Q: The target is a CDI immunity protein domain-containing protein from Bacillales, possibly just one domain of it.

Target sequence: MEDKERKLIKYFYHHMGDSNFLRILKSYAKGEGYGTEYARFLFADYYEEWEEDYFGKEGIAYYFDRPAVEEDEEIILDYPTFFRYLKEDCLGYLEKYPQDQSEVEVQLERIKKRFNIQEL

Starting minibinder: SRERSPRAQRIYERLSRTKLMRSLRRKAERKGLEGYLARAVDYIIEEHGSYLAILGGLRALLRELRAA

A: Every structure and every effect on binding here is a computational prediction, not a measurement.

Q: In the first trial, does the binder variant R14K/K19R outperform the starting design?

A: Yes, it is predicted to bind better. On the binder's first helix, K14 keeps the arginine's hydrogen bond to the target's E37 backbone and its salt bridge to D65. It stops packing against Y38 but adds a salt bridge to E37. On the second helix, R19 still rests against the target's E52 and D53, and now forms salt bridges with D53 and E74. Elsewhere, binder L52 loses contact with target G33.

The added charge pairs plausibly suit this acidic surface, though neither mutation can take the credit alone. This variant becomes the reference.

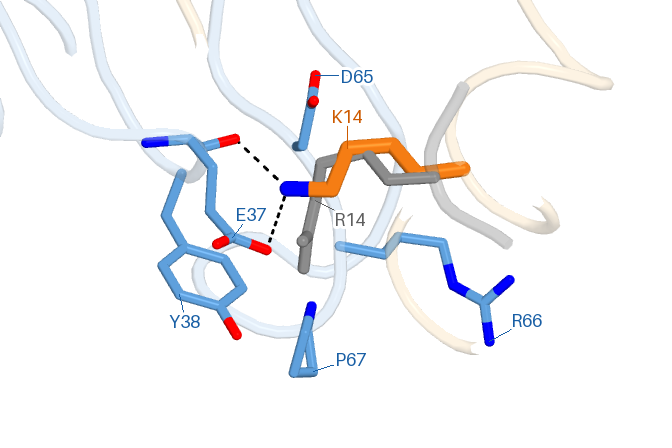
R14K is shown near target E37, Y38, D65 and R66, with the old side chain gray, the new one orange and target residues blue. Throughout, dashed lines are the polar contacts of just the one model drawn; the discussion ignores those that don't recur across predictions.

Q: Is R59F a gain or a loss for binding?

A: Seemingly a large loss. From the binder's fourth helix, R59 packs against the target's Y46, hydrogen-bonds to its backbone and forms a salt bridge with E51. With phenylalanine, the binder has no reliably predicted placement. A ring can pack but cannot make either polar link, which probably explains the loss.

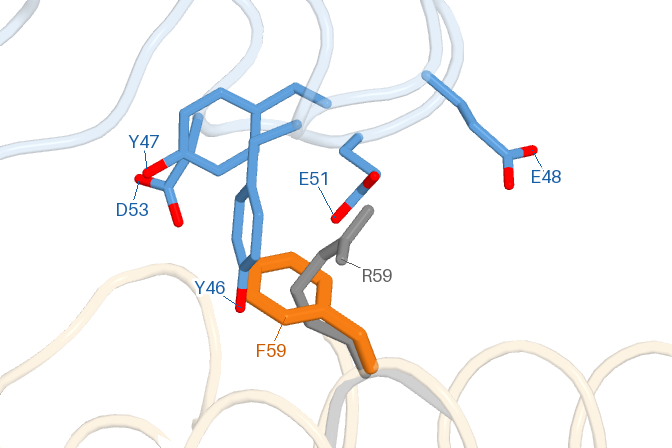
R59F is laid onto the reference pose near target Y46, Y47, E48 and E51.

Q: Rate K27Y as a modification to binding.

A: Most likely very beneficial. K27, on the second helix, has no consistent target contact, and the tyrosine only grazes the target's W50. Elsewhere, binder R22 gains a salt bridge to target E52, while binder K14 comes near the like-charged target R40. The ring may help settle the helix beside W50, but so light a touch does not fully explain the gain. K27Y joins the reference.

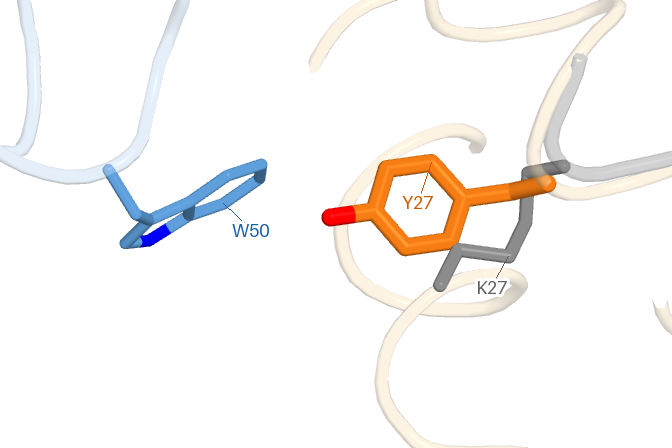
K27Y is shown beside target W50.

Q: Is R22E likely to make the binder stickier?

A: No, likely much less sticky. This second-helix position loses its salt bridge to the target's E52, and the glutamate finds no stable partner. Binder R17 also loses its bridge to target D72 and its closeness to target R66. Reversing the charge beside an acidic loop probably turns attraction into repulsion.

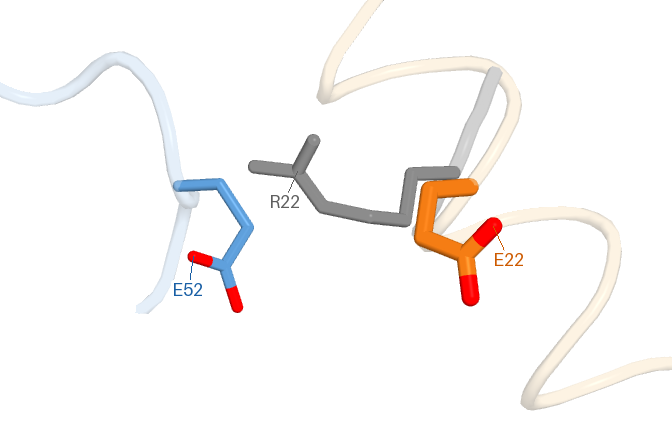
R22E is shown near target E52.

Q: Should I worry about what L62R/R66L does to binding?

A: Yes, binding is predicted to worsen sharply. Both binder residues sit on the fourth helix and pack against the target's W50, and the variant has no dependable docking position. Leucine offers tryptophan a nonpolar surface, while arginine can lie along the ring. Exchanging them presumably spoils that fit, though either mutation could be responsible.

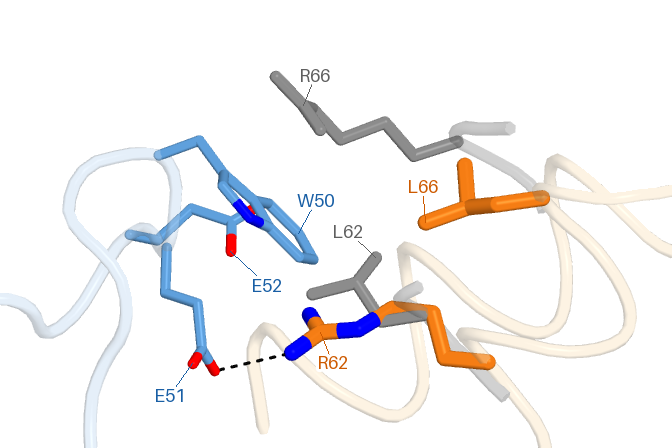
L62R/R66L is shown near target W50, E51 and E52.

Q: Is it fair to say that R30A/R59F outperforms the reference?

A: No, it is predicted to underperform badly. Binder R30, on the second helix, has no regular target contact, whereas R59 holds the target's Y46 and E51. The variant's placement is uncertain, as with R59F alone, so that mutation is enough to account for the result.

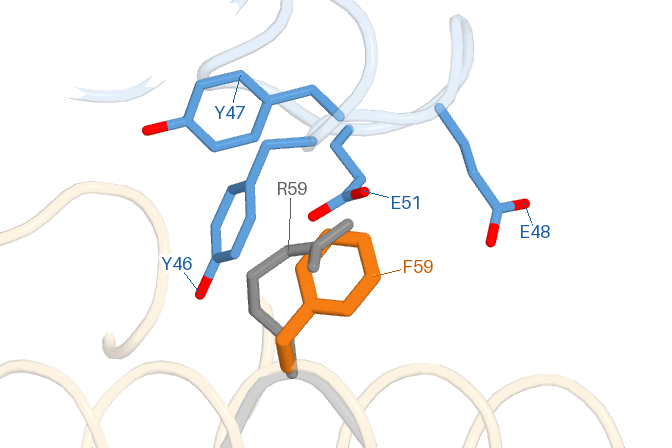
R59F is laid onto the reference pose near target Y46, Y47, E48 and E51.

Q: Does L65I come out as a gain or a loss?

A: Seemingly neither; a wash. Neither side chain at this fourth-helix position keeps contact with the target, and both are nonpolar and alike in size. Binder R10 loses a hydrogen bond to target Y38, and binder R17 leaves the vicinity of target R66, with no evident net effect. The reference keeps leucine.

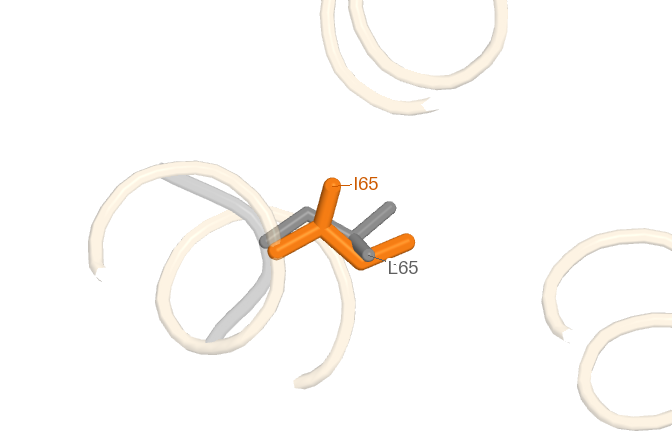
L65I is shown with no target residue close enough to draw.

Q: How would you rate G56A/R59F?

A: Very harmful, most likely. Binder G56, about a helical turn from R59, brushes the target's Y46. Once again the complex cannot be placed with confidence. Losing the arginine's links to target Y46 and E51 would suffice, so this says little about G56A.

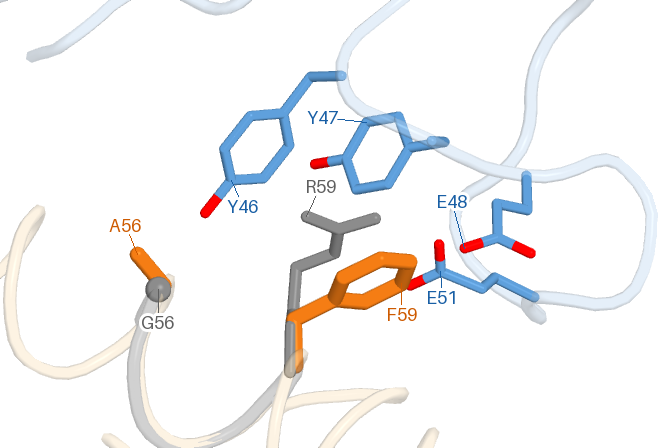
G56A/R59F is laid onto the reference pose near target Y46, Y47, E48 and E51.

Q: Would E3R make the binder stickier?

A: No, binding is likely unchanged. Position 3 lies in a loop at the binder's start, and neither residue engages the target. Extra positive charge apparently does little without a partner in reach, and the mutation is not kept.

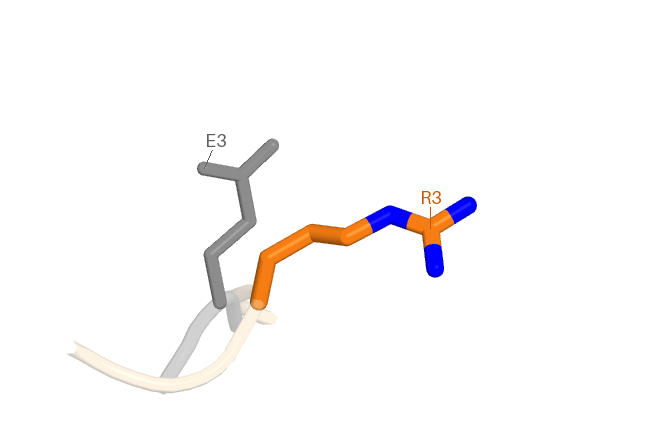
E3R is shown with no target residue nearby.

Q: Is G57A any cause for worry?

A: No, it seems to leave predicted binding alone. Neither glycine nor alanine makes a lasting target contact from this spot on the fourth helix. Alanine generally favors helices, but no benefit shows here, so glycine stays.

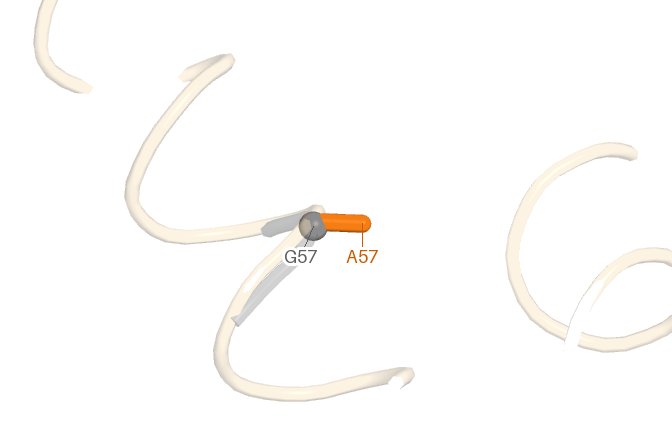
G57A is shown with no target residue in range.

Q: Does L20P outperform the reference?

A: No, it is predicted to do far worse. Leucine and proline both just skim the target's D53, and the only contact lost is the like-charge approach of binder R17 to target R66. The contacts therefore do not explain the drop. Proline lacks a backbone amide hydrogen and may distort the second helix, which carries the binder's R19 and R22.

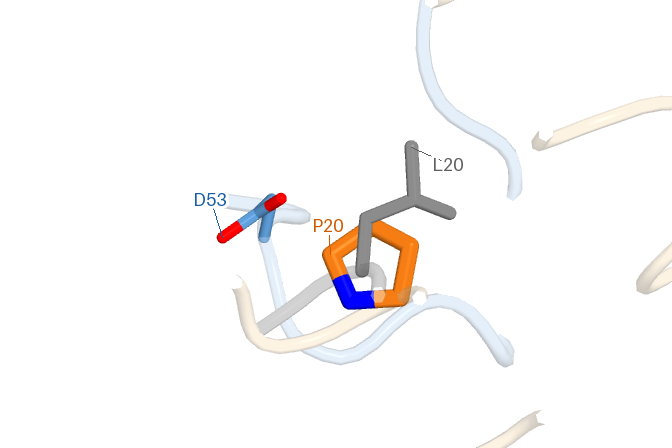
L20P is shown beside target D53.

Q: In your view, is G57A/R59F a gain or a loss?

A: A large predicted loss. Binder position 57 has no steady partner in the reference, but the arginine's hold on target Y46 and E51 is removed, and no convincing bound arrangement emerges. Since G57A alone is neutral, R59F is the likely cause.

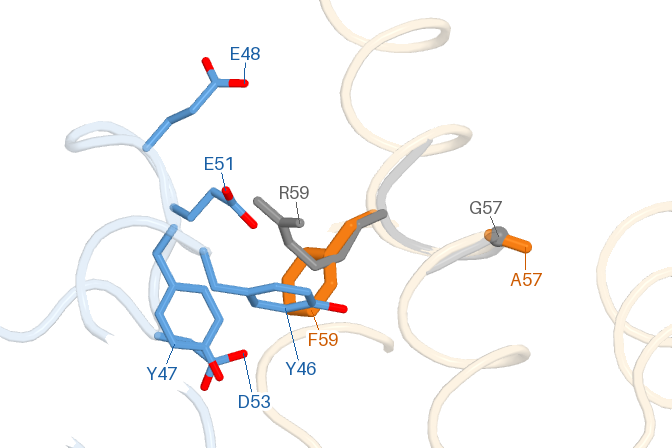
G57A/R59F is laid onto the reference pose near target Y46, Y47, E48, E51 and D53.

Q: What is your rating of H48P?

A: Neutral, most likely. Neither residue holds on to the target. Binder L52 stops packing against target L42, and binder K14 moves away from target R40. Unlike position 20, this one lies in a loop, which probably accommodates proline more easily. The reference is unchanged.

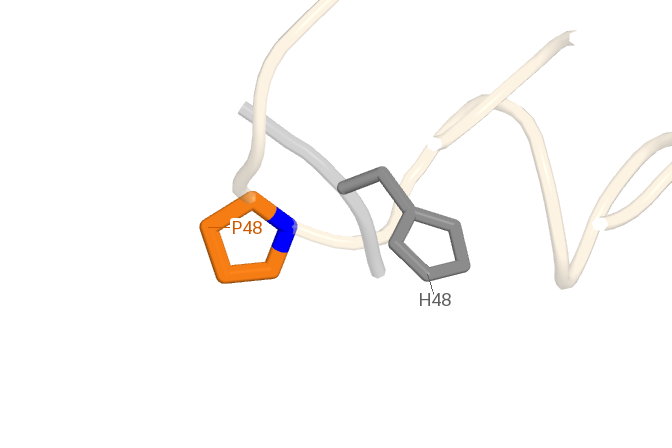
H48P is shown with no target residue close by.

Q: Is R30A/G56A likely to be stickier?

A: No, likely about the same. Binder position 30 still has no consistent contact, and A56 grazes the target's Y46 as glycine does. Binder L52 loses its packing on target L42 without apparent cost. The pair is not adopted, but its neutrality supports blaming R59F in the earlier combinations.

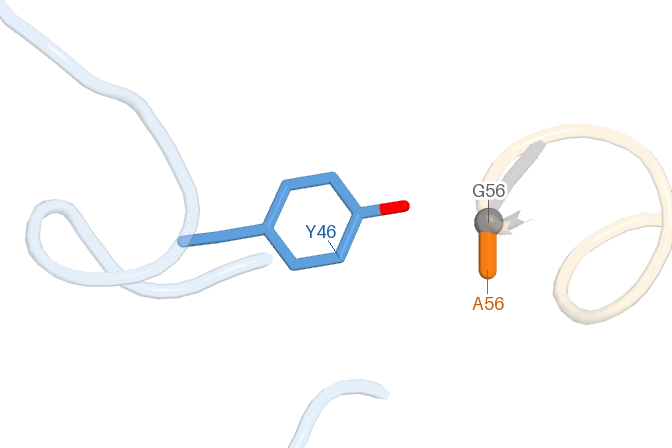
G56A is shown beside target Y46.

Q: Should I be concerned about I11K/R59L?

A: Yes, predicted binding falls steeply. On the first helix, K11 touches the target's E37 only lightly, as isoleucine does. L59 packs against target Y46, Y47 and E51, but makes neither the backbone hydrogen bond nor the salt bridge. The binder shifts, its R10 loses links to target E37 and Y38, and its R17 moves away from target R66.

As with phenylalanine, packing seems a poor substitute for arginine's polar links, although I11K may share the blame.

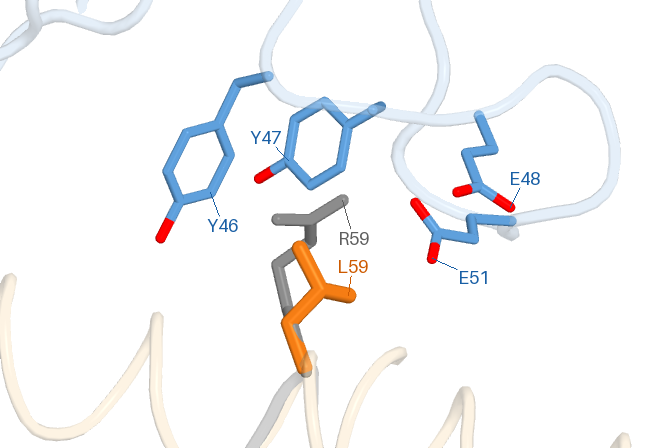
R59L is shown near target Y46, Y47, E48 and E51.

Q: Would you say Y51L/L62A outperforms the reference?

A: No, it is predicted to fall far short. On the fourth helix, binder Y51 packs against target E37 and R40, and binder L62 against target W50. With both side chains smaller, the binder's position becomes uncertain. Lost packing surface is a plausible reason, but the two effects cannot be separated.

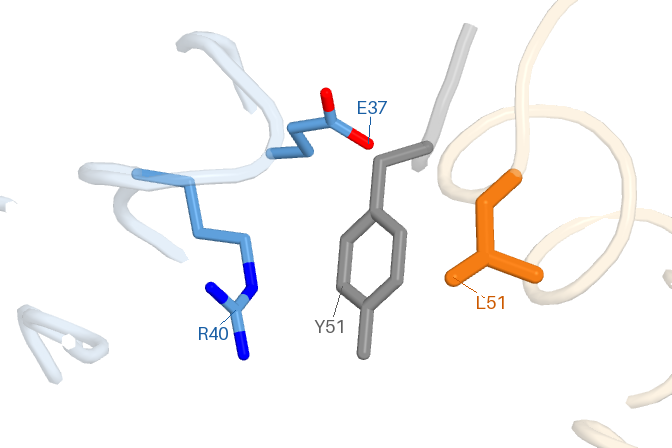
Y51L is shown near target E37 and R40.

Q: Which design is best overall?

A: R14K/K19R/K27Y, which has a confidently modelled interface and is predicted to bind far better than the starting design.

Its sequence is: SRERSPRAQRIYEKLSRTRLMRSLRRYAERKGLEGYLARAVDYIIEEHGSYLAILGGLRALLRELRAA

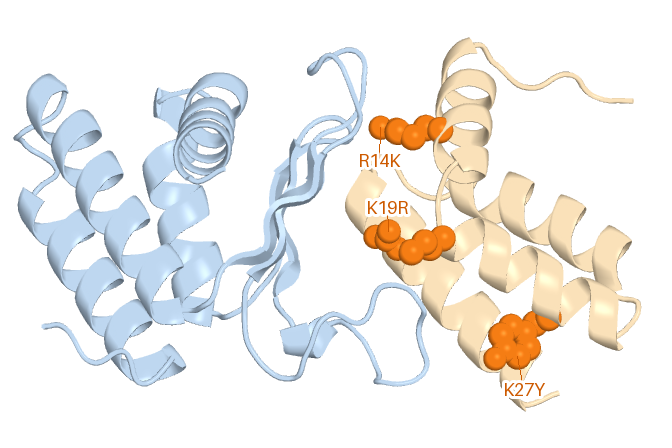
The whole final complex is shown with the target pale blue, the binder pale orange and the mutated side chains as orange spheres.

Q: What does this target want from a binder?

A: The predictions favor positive side chains placed within reach of its acidic residues. On the binder's first helix, R10 and K14 pair with target E37, K14 also with D65, and R17 with D72. On the second, R19 pairs with target D53 and E74, and R22 and R26 with E52. Tyrosine is favored over lysine at binder position 27, near target W50.

On the fourth helix, they favor arginine at 59, joining the target's Y46 backbone and E51. Bulky side chains supply the packing: binder Y51 against target E37 and R40, binder L52 against target Y34 and L42, and binder L62, R63 and R66 around target W50.

They argue against a nonpolar residue at binder position 59, a negative charge at 22, proline at 20, exchanging the residues at 62 and 66, and shrinking 51 and 62 together. The mutations tried at 3, 30, 48, 56, 57 and 65 offer no predicted gain.